Student: The target is a peptidyl-prolyl cis-trans isomerase from the FCB group of bacteria, and its site combines strands, loops and a little helix. The binder is a helical minibinder of 70 residues.

The target sequence: MGNAPSLVLETTRGTVTLQLLTAEAPLTVQTVARLALDGHYDGVPFHRVLPNFMAQTGDIVARDGTGEPGFTIRTELTQLPFEAGVVGMANLGSLDSENSQFFITHSRQPHLARGFTAFGWVSSGMDVVDLLEPLDAILSATVVPG

The starting binder: MDKEFEESFKFLEELLEEYEKEKDEAIKNAFLFILEKVYKQVKKFGKDKIAKKYRKRIKKLYKRFEKLQQ

Tutor: That site offers nonpolar side chains such as F53, M54, L92 and F116, alongside charged ones such as R48 and R114. All the structures and binding outcomes here are computational estimates, and none has been measured.

Student: What does the first candidate, with the binder edits E18→Q/N29→D/Q41→L, do?

Tutor: It is predicted to impair binding. Helix 1 loses a negative charge, while helix 2 gains one along with a leucine. Neither this candidate nor the start can be placed reliably on the target, so contacts offer no explanation. The start remains the current lead.

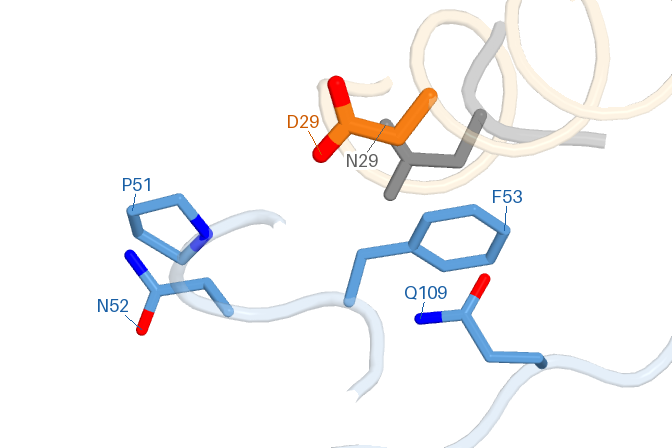
Binder edit N29→D, with the old side chain in gray, the new one in orange, and target P51, N52, F53 and Q109 in blue. Throughout, dashed lines are the polar contacts of just the one model drawn; the text follows the consensus of the predictions, so the two can differ.

Student: And E18→D alone?

Tutor: Predicted binding is essentially unchanged. The edit keeps the charge in helix 1 and shortens its reach by one carbon. The binder's placement is still uncertain, and E18 stays.

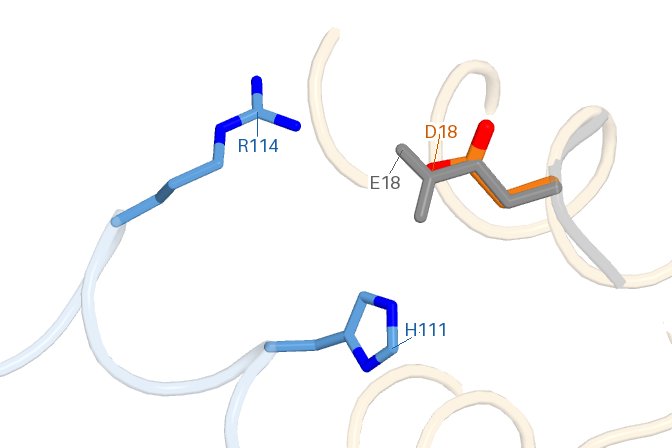
E18→D near target H111 and R114.

Student: How about E4→I?

Tutor: This is predicted to improve binding. The binder now takes a defined position, with I4, near the start of helix 1, resting against target S94. A compact nonpolar side chain may suit that loop better than an acid that prefers water. This becomes the current lead.

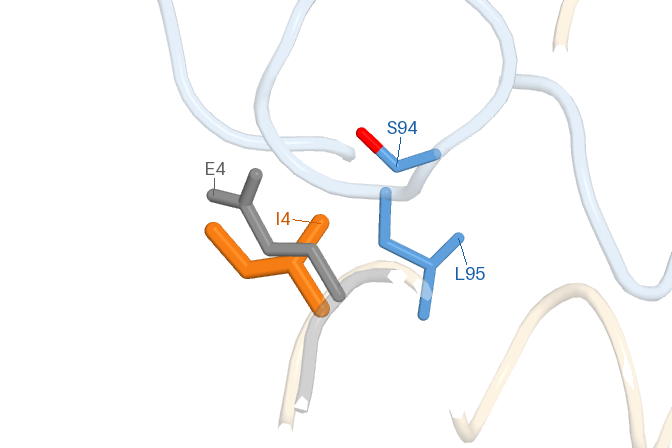
E4→I beside target S94 and L95.

Student: What comes of S8→A/E14→Q/A26→M/F33→A?

Tutor: Predicted binding is greatly reduced, and no dependable complex emerges. In the current lead, binder S8 hydrogen-bonds to the backbone of target G93, E14 pairs with target R114, and A26 grazes target residues 108 to 111. Binder F33 nestles among target F53, M54, F103 and F116. Losing the hydroxyl, charge or ring could each matter, as could the added bulk at 26.

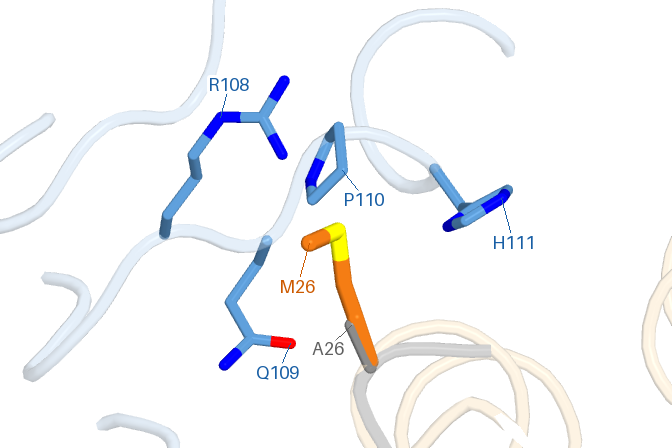
A26→M laid onto the earlier design's pose, near target R108, Q109, P110 and H111.

Student: And L15→F/F33→N?

Tutor: The pair is predicted to be very harmful, leaving the binder's position unresolved. Binder L15 lies against target H111, where a ring might crowd. Asparagine at 33 also seems a poor partner for the nonpolar pocket that phenylalanine fills, though the two effects cannot be separated.

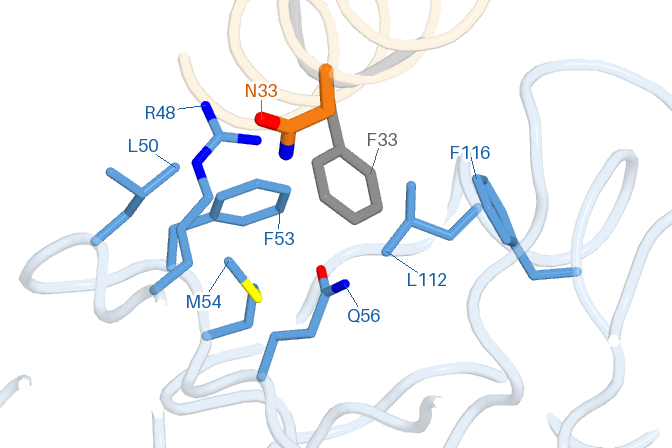
F33→N laid onto the earlier design's pose, among target F53, M54, L112 and F116.

Student: What about E36→M/K37→M/Q41→N, all in helix 2?

Tutor: They are predicted to impair binding. Methionine cannot keep binder E36's salt bridge to target R48. The other edits alter K37, which leans on target F116, and Q41, which meets target L92. With no trustworthy placement, it is unclear which change matters most.

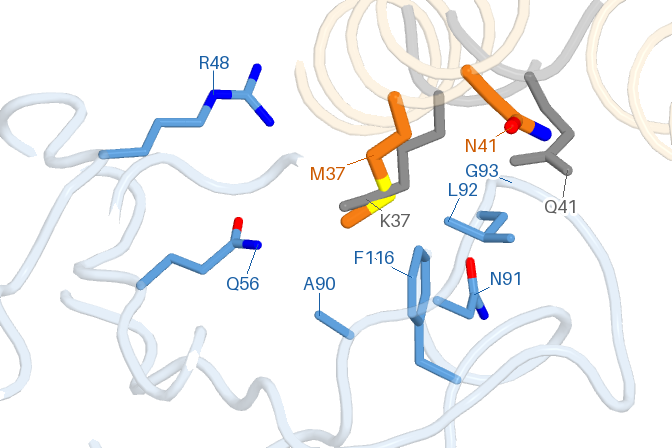
K37→M/Q41→N near target R48, N91, L92 and F116.

Student: How does L15→F/F33→V/E36→D/Q41→I fare?

Tutor: Predicted binding is sharply reduced, with no settled arrangement. The edits affect contacts with target H111, the nonpolar pocket, R48 and L92 all at once. Valine is nonpolar but may be too short to replace the ring at 33.

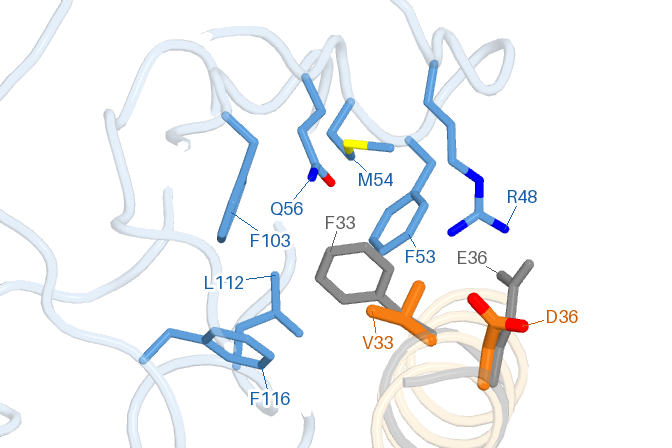
F33→V/E36→D overlaid on the earlier design's pose, with target R48, F53, M54, F103 and F116.

Student: What does N29→I do by itself?

Tutor: It is predicted to impair binding severely. Binder N29, early in helix 2, sits against target F53, and with isoleucine the complex becomes uncertain. A nonpolar side chain would ordinarily suit an aromatic neighbor, so the contacts do not explain this.

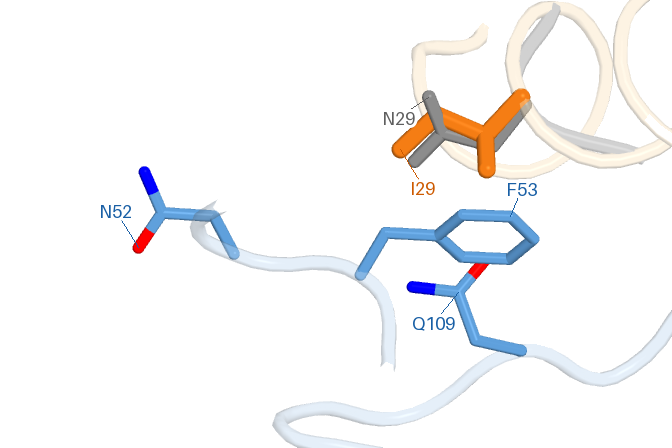
N29→I overlaid on the earlier design's pose, near target N52, F53 and Q109.

Student: And F11→R/A30→V/K37→H/K40→L?

Tutor: Predicted binding is improved, and all four edits carry forward. Binder V30 presses against target H111 and L112, which alanine only brushes. Position 37 leaves target F116, and its histidine lies along target A90, N91 and L92, hydrogen-bonding to the N91 backbone. Binder L40 meets target G65 and T66, replacing a positive charge close to target R48.

Position 11 trades contact with target R114 for G93, while bringing a like charge near R114. The binder also loses E14's salt bridge and L15's contact with target H111. Its S8 switches hydrogen bonds from target G93 to the L92 backbone and S94, and its I4 reaches target L92. A closer fit along helix 2 plausibly outweighs the losses, but no single edit can be credited.

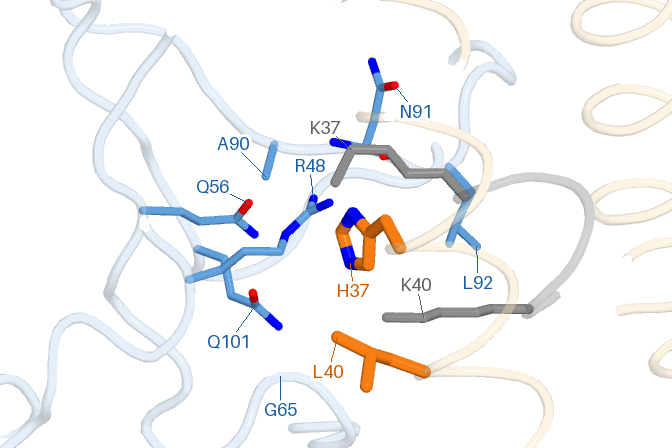
K37→H/K40→L with target R48, G65, A90, N91 and L92.

Student: From there, what about N29→R/F33→M/E36→S/K44→E?

Tutor: This candidate is predicted to be very harmful and has no clear docking position. It gives up the ring in the pocket and the salt bridge to target R48. It also puts a positive charge where binder N29 meets target F53, and reverses the charge beside target T66. Any of these could contribute.

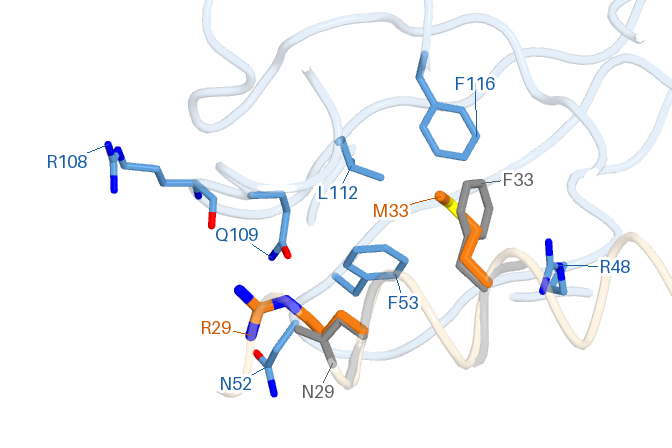
N29→R/F33→M laid onto the earlier design's pose, near target R48, F53, Q109 and F116.

Student: What happens with F33→V alone?

Tutor: Predicted binding is reduced. Binder F33 contacts target R48, F53, M54, F103, L112 and F116, and its backbone hydrogen-bonds to R48. Valine retains only the F53 contact, and a new hydrogen bond from binder K44 to the target's T66 backbone does not compensate. This isolated edit suggests that the pocket needs size as well as nonpolar character.

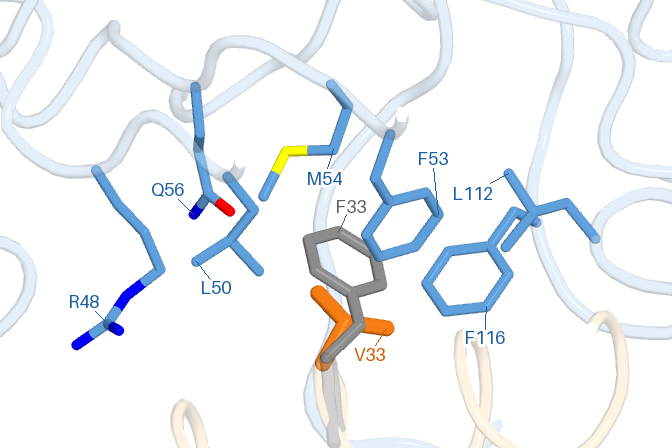
F33→V among target R48, F53, M54, L112 and F116.

Student: And F33→V/L40→F?

Tutor: Together they are predicted to impair binding greatly, and the complex is no longer well defined. The drop exceeds that of valine alone, hinting that a ring fits poorly where binder L40 meets target G65 and T66, at least with the pocket underfilled.

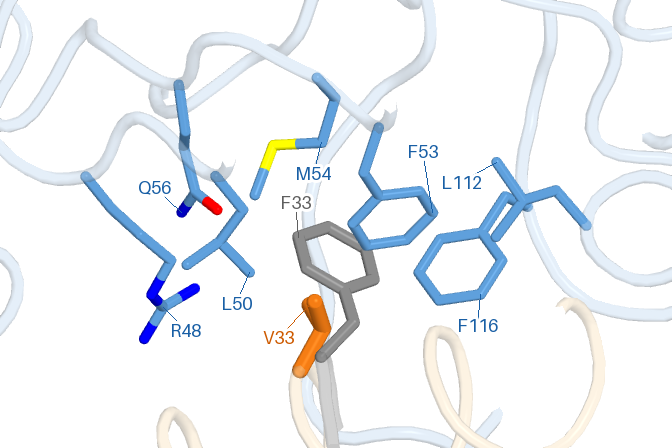
F33→V in this candidate, with target R48, F53, M54 and F116.

Student: How about I4→E/I34→L/E36→D/L40→Y?

Tutor: Predicted binding is much reduced, without a reliable placement. Position 4, now against target L92, reverts to the acid whose removal was predicted to help. Binder I34, against target G93 and F116, changes its branching, the acid paired with target R48 shortens, and position 40 gains a ring. The blame cannot be divided.

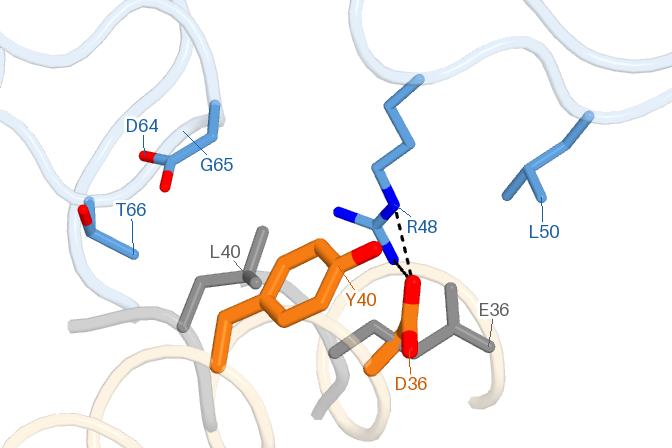
E36→D/L40→Y near target R48, D64, G65 and T66.

Student: What does L32→F do?

Tutor: It is predicted to be harmless, with no clear gain. Either side chain only skims target R48, so the ring probably has little to engage. The current lead keeps L32.

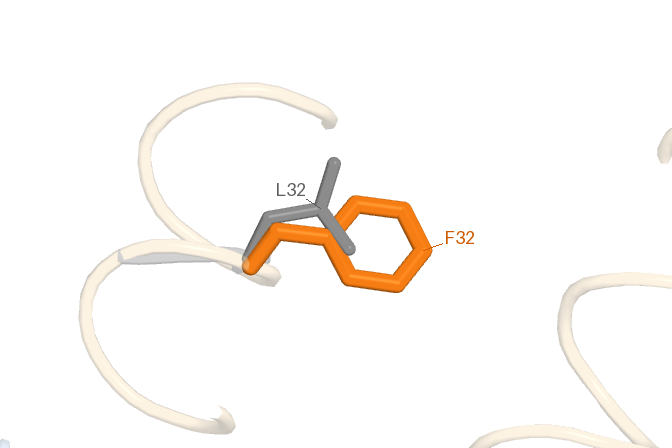
L32→F, with no target residue close enough to be drawn.

Student: And N29→I/F45→K?

Tutor: The pair is predicted to be helpful and joins the current lead. Binder I29 touches target F53, as asparagine does. Binder F45 has no lasting contact, whereas K45 forms a salt bridge with target E68. That bridge is a tempting explanation, given how N29→I fared alone, but the binder has changed since then and F45→K is not isolated.

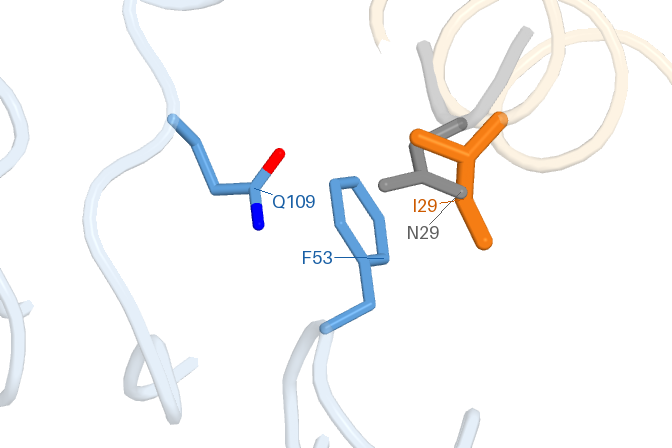
N29→I beside target F53 and Q109.

Student: What is the effect of S8→W?

Tutor: It is predicted to impair binding strongly. Binder S8 tucks against target L92, hydrogen-bonding to its backbone and to target S94. Tryptophan removes the hydroxyl and is probably too large so close to this loop, which would explain why no convincing complex forms.

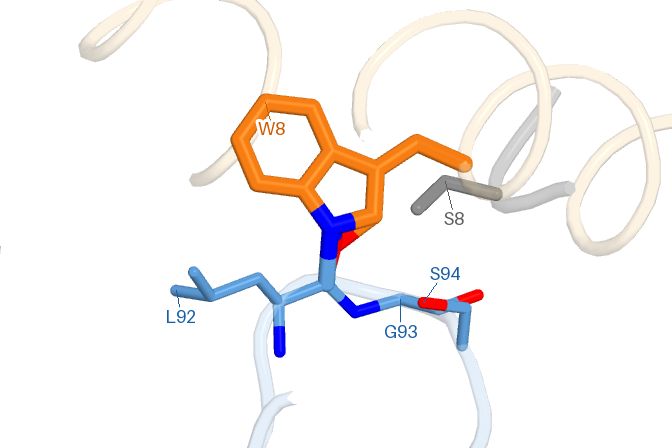
S8→W next to target L92, G93 and S94.

Student: How does A26→L/E36→D/Q41→V turn out?

Tutor: Predicted binding is improved, so all three are kept. Position 26 shifts its contact from target H111 to P110. Binder D36 preserves the salt bridge to target R48, though without glutamate's packing. Binder V41 stays on target L92, giving up glutamine's contact with target T66 and hydrogen bond to the G65 backbone.

Binder H37 now bonds to that backbone, while no longer packing against target A90 and N91. Binder K44 gains a hydrogen bond to target T66, and S8 loses its bond to target S94. The shorter side chains may let helix 2 settle differently. E36→D also appears in two rejected candidates, a reminder that a group's outcome need not apply to each member.

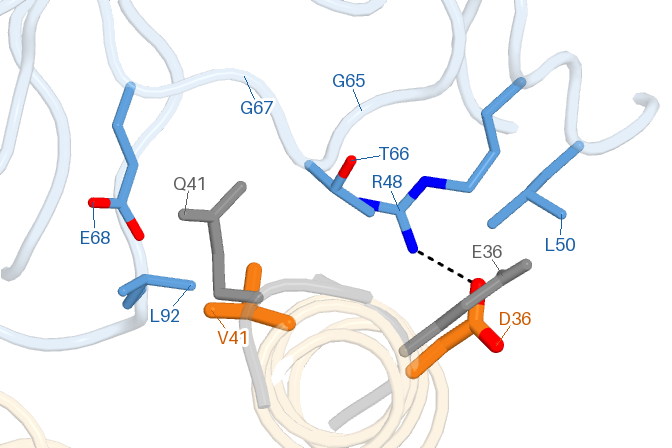
E36→D/Q41→V with target R48, G65, T66 and L92.

Student: And E7→Q/V42→L/R57→K/R64→K?

Tutor: These are predicted to improve binding and are carried forward. Binder position 7 loses its charge but rests on target S94 either way. Position 42 in helix 2 and positions 57 and 64 in helix 3 make no consistent target contact before or after, so the contacts leave this gain unexplained.

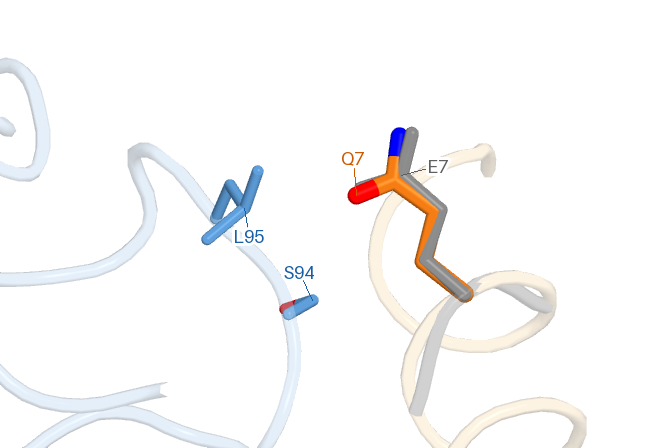
E7→Q beside target S94 and L95.

Student: Which design is best overall?

Tutor: That candidate, with a confidently modelled interface and predicted binding greatly improved over the start. Its sequence: MDKIFEQSFKRLEELLEEYEKEKDELIKIVFLFILDHVYLVLKKKGKDKIAKKYRKKIKKLYKKFEKLQQ

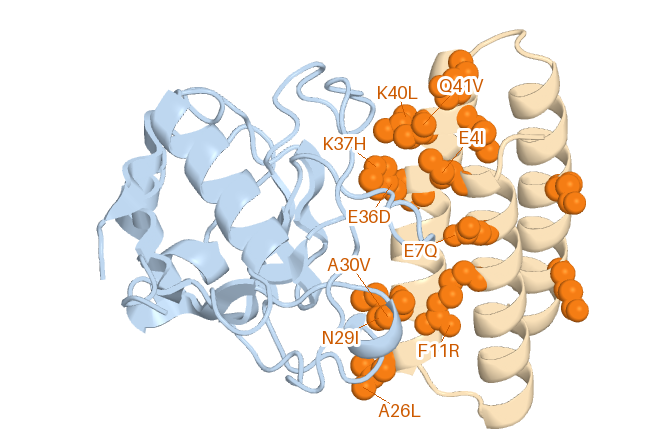
The whole final complex, with the target in pale blue, the binder in pale orange and side chains that differ from the start as orange spheres.

Student: So what does this target want from a binder?

Tutor: The predictions favor a helix that sets phenylalanine at 33 into the pocket of target F53, M54, F103, L112 and F116. Aliphatic binder residues surround it: L26, I27, I29, V30 and I34 nearby, V38 and V41 on target L92, and L40 on target T66.

They also favor matched polar groups: an acid at 36 for target R48, histidine at 37 for the target's G65 and N91 backbones, and lysines at 44 and 45 for target T66 and E68. In the final model, binder E18 also pairs with target R114, and binder D24 hydrogen-bonds to target H111. Along the target's loop from L92 to S94, helix 1 does better with isoleucine than glutamate at 4, and with a small hydrogen-bonding serine at 8. Many of these preferences rest on grouped edits or modelled contacts alone.

The predictions argue against shrinking 33 or adding bulk at 8, and more tentatively against rings at 40 or removing the acid at 36. They also caution that an edit like N29→I can be harmful in one setting and part of a gain in another.